The target is 6-carboxy-5,6,7,8-tetrahydropterin synthase from Bdellovibrionales.

Target sequence: MILTLKQNFSSAHLYYQPQWSDEENLKHFGRCFTEHGHGHNYTLEVGFHIADEDLQVKGEQYKALLQNLCNKLDHEHLNFVIPEFKTTIPTTENIALYFLKKLKETLSEKDLHHIRLYEMKDLWTEIRL

Starting minibinder sequence: GARPPDPDDPALIILPVGGILIIRQMPLRHLPEILAHAEALAERARREEGLPARIRVRYLRRQ

Structure prediction before any mutation:
């Protein structure tokens, strides 16, 4: 079966190339450069492959895993707390790929069905495995 | 379409990379910016990992 879990968190980010001037950054990123002092309310959704007999134990473990991952980002600036976002733009797809990487530290890809990151109801990225 | 889409109509970007599928949904008004991000990701996958990556765009018109 697929167990789908959701976790909310709020973080700020900056779309920024540190080797570019402010003018170059503004031209390329526009509002995403000028609005990066603002937080976003993200929803992380993860679908897990799980056997029915494992639901009670592994379900609680997966919930705690997502809570832990999201709590580390909650009320944080993503460019400062995630080392790769010092040089890689923290787009919604790159943040979702970050969550995939973190989940794979504990789980295999066979345990994951999908990861979806909502920036807004109608603005999201999904990784489907 | 024959008619210009509404800027709030949904669109999808679909990007297969390395055995996973990356799907991005956004309002159409954001498509140029988000497509540029998807092309950068596809180029990185081709260059750094030698993975085929081909972007598809679908327009999900309301009504």

All structures here are computed, and every binding outcome is a prediction drawn from them rather than a measurement.

## Candidate 1: M26A

Problem: Is M26A predicted to weaken or strengthen the starting binder's association with the target?

Solution: It does neither. Met26, on the binder's second strand, only grazes target Asp122 and Leu123, and alanine does the same. The long side chain seems to add little here. The starting design remains the reference, the best design so far.

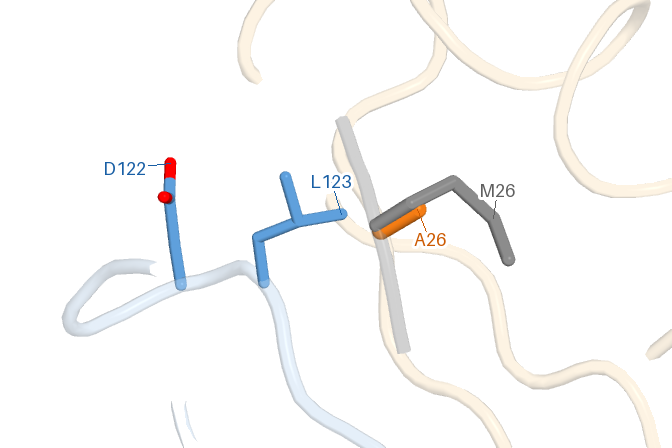
M26A near target Asp122 and Leu123, with the old side chain gray, the new one orange and target residues blue. In every panel, a dashed line is a polar contact in that particular model; the discussion ignores those that don't recur across predictions.

## Candidate 2: D6R

Problem: Does D6R leave the binder's predicted affinity intact?

Solution: Predicted affinity actually increases. Neither aspartate nor arginine at this binder loop position holds a steady contact with the target. Elsewhere, binder Gln25 gains packing against target Asp122 and a hydrogen bond to target Trp124, so the effect may be indirect. This candidate becomes the reference.

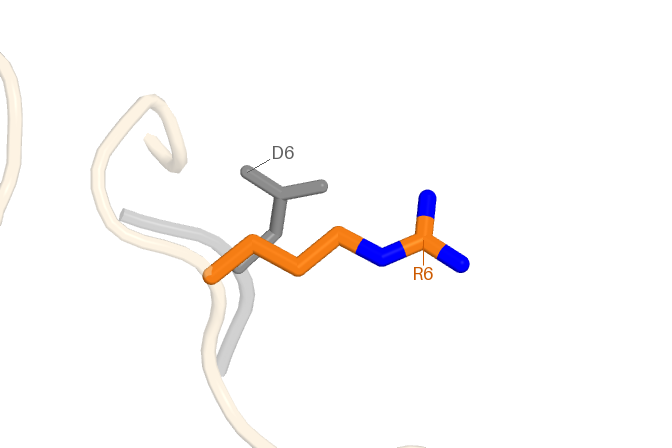
D6R, with no target residue near enough to draw.

## Candidate 3: L21E, Q25R, H37R

Problem: Do L21E, Q25R and H37R together compromise predicted binding relative to the reference?

Solution: Yes, they compromise it. On the binder's strand, Glu21 keeps the backbone hydrogen bond to target Arg128 but loses leucine's packing there. Arg25 keeps its backbone bond and packing with target Trp124, but loses glutamine's additional hydrogen bond to it and its contacts with target Asp122.

In the binder's helix, Arg37 stays against target Thr91 and trades histidine's contact with target Tyr15 for a salt bridge to target Glu93. No single substitution can be blamed, and none is kept.

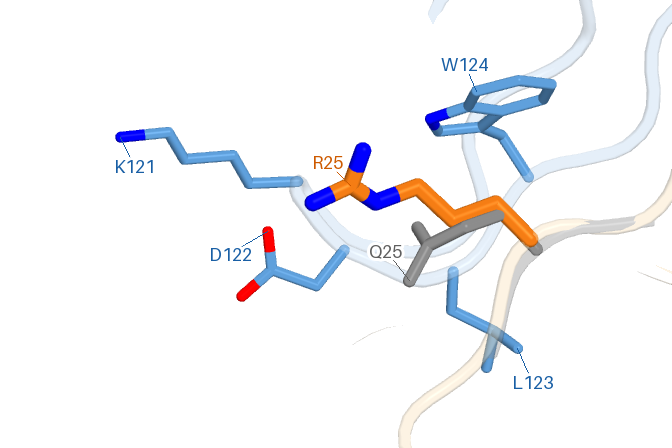
Q25R beside target Lys121, Asp122, Leu123 and Trp124.

## Candidate 4: M26A

Problem: Evaluate M26A on the reference carrying D6R: is the predicted binder better, worse or equivalent?

Solution: Worse. Both side chains at position 26 again just brush target Asp122 and Leu123. However, neighboring binder Gln25 loses its contacts with Asp122 and its extra hydrogen bond to target Trp124, which may outweigh a new contact between binder Leu12 and Trp124. A substitution that is neutral in one background can be costly in another. The reference stands.

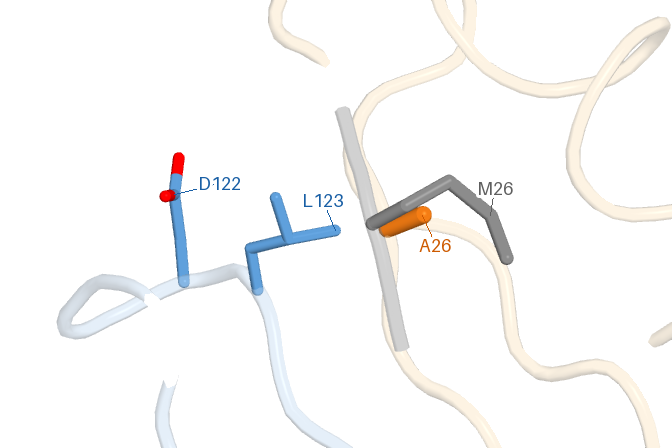
M26A on the D6R background, near target Asp122 and Leu123.

## Candidate 5: L21E, Q25R, M26A

Problem: Do L21E, Q25R and M26A weaken or strengthen the modelled association?

Solution: They strengthen it. Binder Arg25 retains glutamine's packing and its bonds to the backbones of target Asp122 and Trp124. It gives up the extra bond to Trp124 but forms a salt bridge with Asp122, a natural partner for its positive charge. Binder Glu21 keeps only the backbone bond to target Arg128, and binder Ala26 skims target Leu123.

Binder Leu12 and Arg24 gain contacts with target Trp124 and Leu123, respectively, while binder Pro27 loses touch with Asp122. This candidate differs from candidate 3 at both 26 and 37, so neither position alone can be credited. All three substitutions enter the reference.

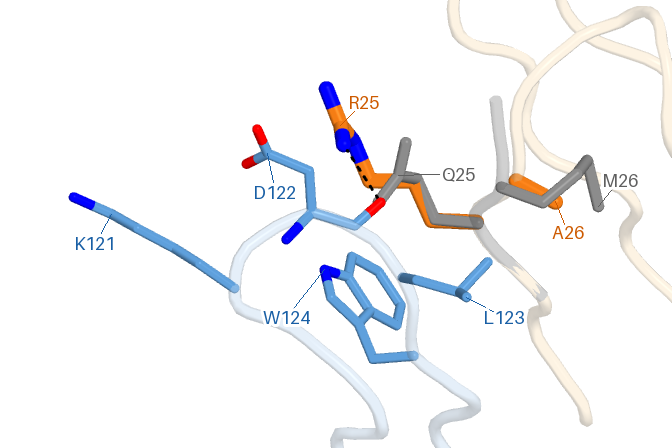
Q25R and M26A beside target Lys121, Asp122, Leu123 and Trp124.

## Candidate 6: R24I

Problem: Does R24I leave the computed affinity intact?

Solution: Yes, it is essentially intact. Arg24, on the binder's strand, forms salt bridges with target Glu93 and Glu119, lies against target Leu123 and Thr125, and hydrogen-bonds to Thr125. Isoleucine simply rests against Glu93 and Thr125. The binder's Leu12 contact and Arg25 salt bridge also go. Nonpolar packing at 24 can apparently stand in for charge pairing, but the reference keeps arginine.

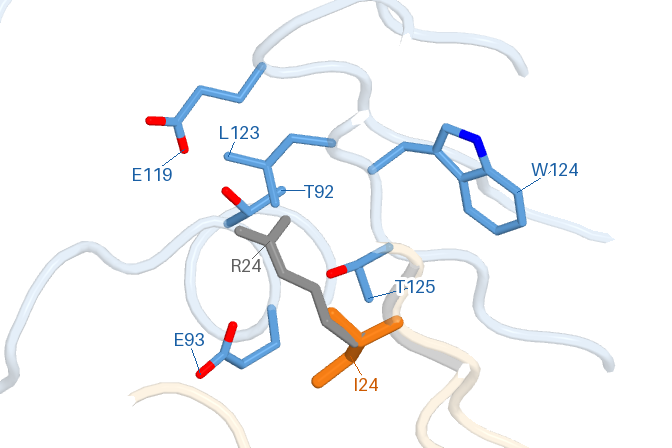
R24I among target Thr92, Glu93, Glu119, Leu123, Trp124 and Thr125.

## Candidate 7: I23Y

Problem: Is I23Y expected to compromise binding relative to the reference?

Solution: Yes, severely. Binder Ile23 lies against target Trp124 and makes a backbone hydrogen bond with target Glu126. Tyrosine preserves the bond but contacts target Arg128 instead of Trp124, and binder Ile20 loses target Leu129. A compact, branched side chain probably fits beside the tryptophan better than a long aromatic one. Ile23 stays.

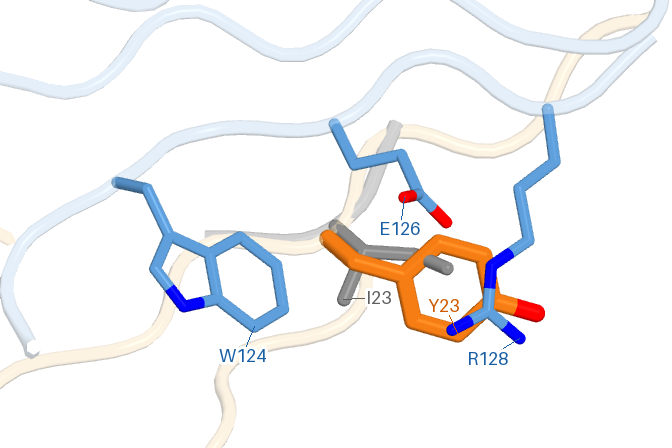
I23Y near target Trp124, Glu126 and Arg128.

## Candidate 8: R25W

Problem: Evaluate R25W: better, worse or equivalent in predicted binding?

Solution: Far worse. Binder Trp25 still touches target Asp122 and Trp124 and keeps the backbone bond to Trp124, but arginine's salt bridge and hydrogen bond to Asp122 vanish. Binder Leu12 and Ile23 also lose contact with Trp124. The bulky ring likely disturbs its neighbors while offering the aspartate no charge partner. Arg25 stays.

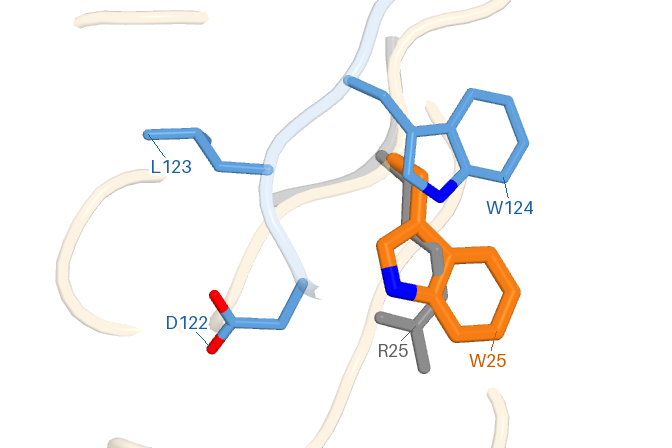
R25W beside target Asp122, Leu123 and Trp124.

## Candidate 9: L41F

Problem: Does L41F weaken or strengthen the predicted association?

Solution: It weakens it greatly. Leu41, in the binder's helix, sits against Glu93 and Leu97 on a target helix. Phenylalanine retains only Leu97, and binder Arg24 loses its salt bridge to Glu93. Both side chains are hydrophobic, so the trouble is probably the ring's size and shape. The substitution is dropped.

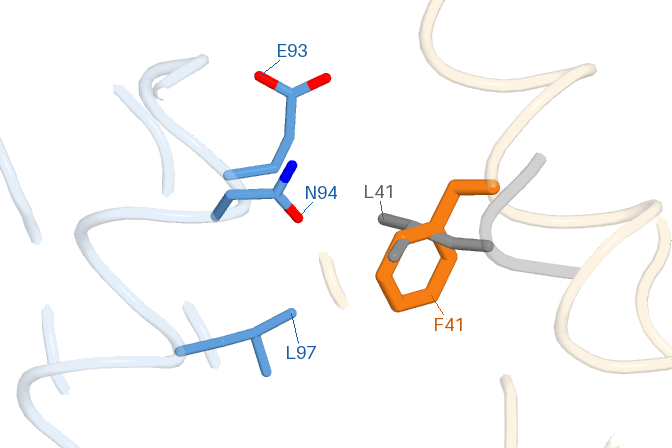
L41F facing target Glu93, Asn94 and Leu97.

## Candidate 10: L41D

Problem: Does L41D leave the expected affinity intact?

Solution: No, expected affinity drops sharply. Aspartate keeps neither of leucine's contacts, with target Glu93 or Leu97. Binder Arg24 also loses target Leu123, and binder Arg25 its hydrogen bond to target Asp122. A short, negative side chain plausibly suits neither an acidic neighbor nor a hydrophobic one. Leu41 stays.

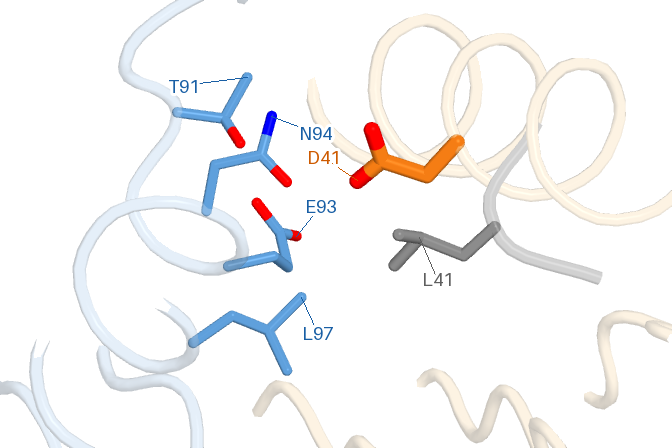
L41D facing target Thr91, Glu93, Asn94 and Leu97.

## Candidate 11: I20L

Problem: Does I20L compromise modelled binding relative to the reference?

Solution: Yes, it does. On the binder's strand, both isomers nestle against target Ile127 and Leu129, so the contacts do not explain the loss. Isoleucine branches next to the backbone and generally favors strands, which may matter here. Ile20 stays.

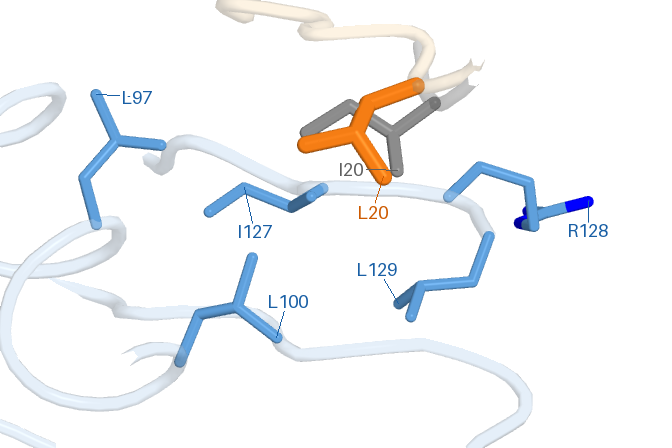
I20L near target Leu97, Leu100, Ile127, Arg128 and Leu129.

## Candidate 12: I22E

Problem: Evaluate I22E: is it predicted to be a better, worse or equivalent binder?

Solution: A far worse binder. Ile22 reaches from the binder's strand to target Leu97. With glutamate, the complex cannot be modelled reliably, so its contacts are unknown. Placing a charge against a hydrophobic surface is the likely cost. Ile22 stays.

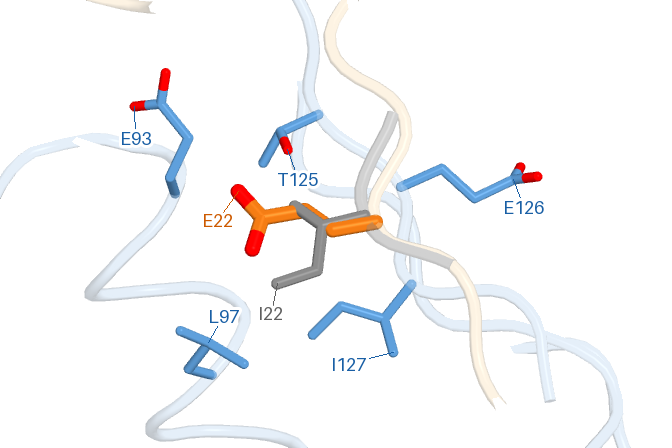
I22E near target Glu93, Leu97, Thr125, Glu126 and Ile127.

## Candidate 13: E21L

Problem: Does the reversion E21L weaken or strengthen the computed association?

Solution: It weakens it. Either binder residue makes the same backbone hydrogen bond to target Arg128, leaving no visible explanation in the contacts. Glutamate may benefit from the arginine's nearby positive charge even without a salt bridge. Tested alone, Glu21 is favored over leucine in this background, and it stays.

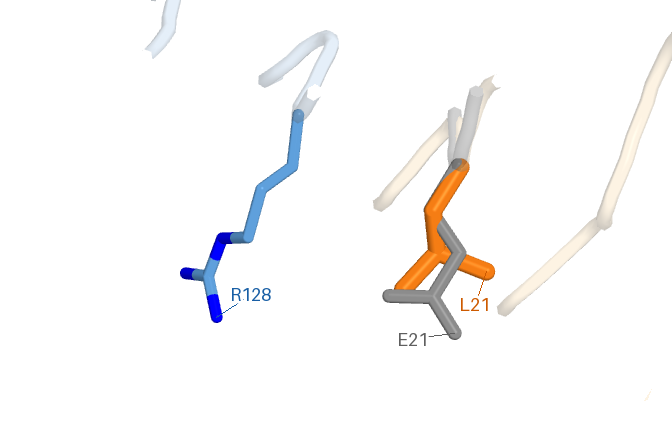
E21L beside target Arg128.

## Candidate 14: R6S

Problem: Does R6S leave predicted affinity intact?

Solution: Yes, it is about the same. Serine, like arginine, makes no lasting target contact from this binder loop. The gain in candidate 2 may therefore owe more to removing aspartate than to adding arginine, though the backgrounds differ. The reference keeps Arg6.

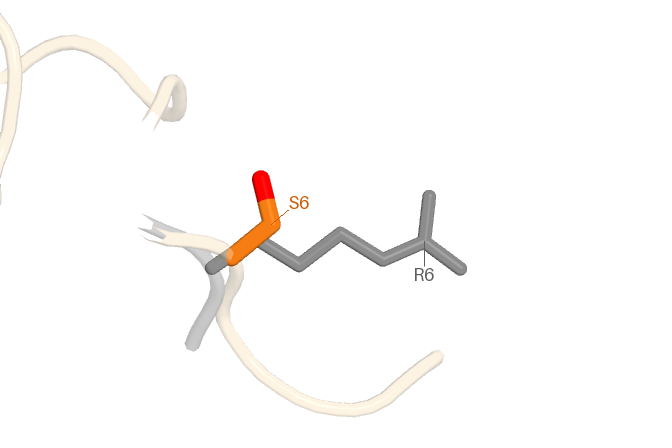
R6S, with no target residue within drawing range.

## Candidate 15: E21D, I23A, H30I

Problem: Are E21D, I23A and H30I together predicted to compromise binding?

Solution: Yes, heavily. Binder Asp21 loses the backbone bond to target Arg128 and only skirts that stretch of strand. Binder Ala23 keeps its backbone bond to target Glu126 but no longer reaches target Trp124. In the binder's helix, Ile30 settles against target Leu123, which histidine hardly met.

Binder Arg44 gains a hydrogen bond to target Thr88, while binder Arg24 and Arg25 lose packing with target Leu123 and Asp122, respectively. Losses along the strand probably dominate, but the substitutions cannot be judged separately. None is kept.

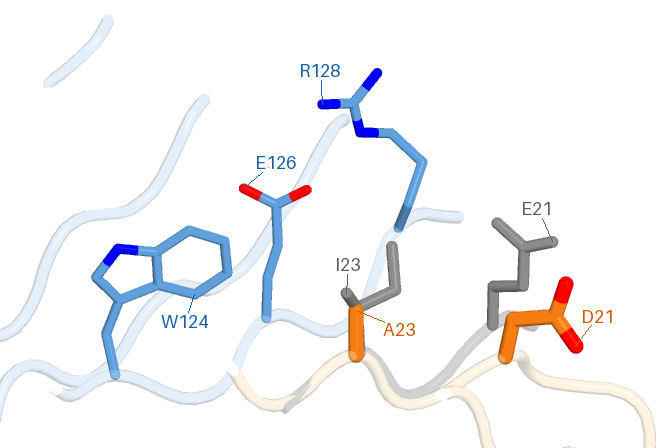
I23A and E21D near target Trp124, Glu126 and Arg128.

## Candidate 16: R24G

Problem: Evaluate R24G: better, worse or equivalent in modelled binding?

Solution: Worse. Binder Gly24 makes only glancing contact with target Trp124 and Thr125, giving up arginine's salt bridges, hydrogen bond and packing. Binder Pro27 and Arg29 engage target Asp122, and binder Ile34 meets target Leu123. Meanwhile, binder Ile20 loses target Ile127, binder Ile22 loses target Leu97, and the Arg25 salt bridge breaks.

Since isoleucine is tolerated at 24, the cost likely comes from missing bulk or a more flexible strand. The reference is unchanged.

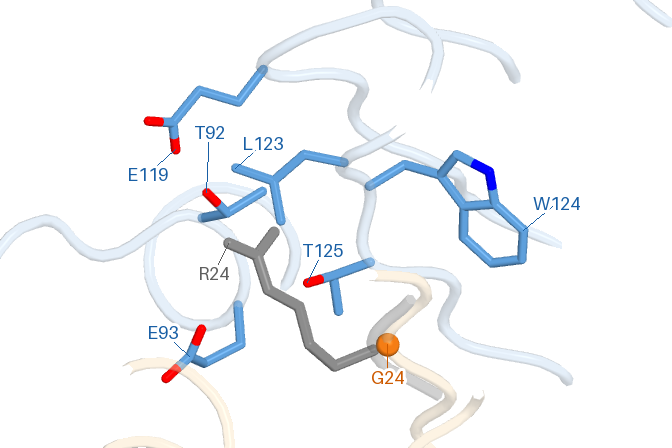
R24G among target Thr92, Glu93, Glu119, Leu123, Trp124 and Thr125.

## Candidate 17: R24F

Problem: Is R24F predicted to weaken or strengthen the association?

Solution: It strengthens it. Binder Phe24 replaces arginine's polar bonds with packing against target Glu93 and Thr125. Isoleucine has the same partners, so the ring perhaps covers them more fully.

Binder Pro27 gains contact with target Asp122, and binder Arg29 forms a salt bridge to it, although binder Asp8 brings a like charge close. Binder Leu12, Ile20 and Ile22 lose target Trp124, Ile127 and Leu97, respectively. Several of these shifts also occur with glycine, which points to the ring itself as the advantage. This candidate becomes the reference.

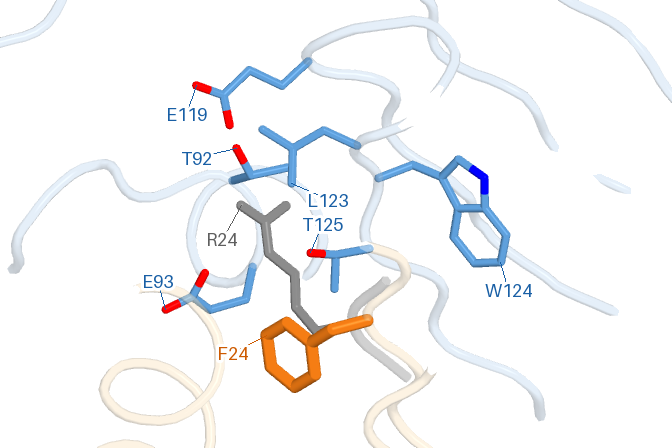
R24F among target Thr92, Glu93, Glu119, Leu123, Trp124 and Thr125.

## What the target wants

Candidate 17 is the best design overall. It carries D6R, L21E, R24F, Q25R and M26A, has a confidently modelled interface, and is predicted to bind far better than the starting design.

Final sequence: GARPPRPDDPALIILPVGGIEIIFRAPLRHLPEILAHAEALAERARREEGLPARIRVRYLRRQ

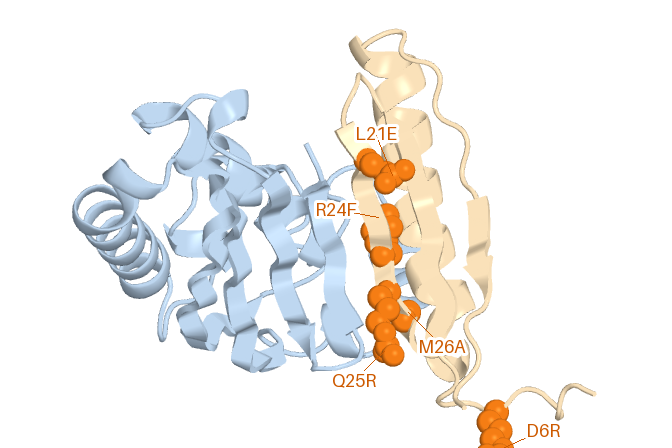
The final complex, with the target pale blue, the binder pale orange and side chains that differ from the start as orange spheres.

The predictions favor a binder strand paired with the target's strand, through backbone bonds from binder positions 21, 23 and 25 to target Arg128, Glu126 and Trp124. Along the binder strand, they favor isoleucine at 20, 22 and 23, glutamate at 21, phenylalanine at 24 and arginine at 25. In the final model, Ile22 no longer contacts target Leu97, and the salt bridge to target Asp122 comes from binder Arg29 rather than Arg25.

The binder's helix completes the interface, with Ile34 against target Leu123, His37 against target Thr91 and Glu93, and Leu41 against Glu93. The predictions argue against acidic residues at binder positions 22 and 41, aromatic bulk at 23, 25 and 41, glycine at 24, and even leucine at 20.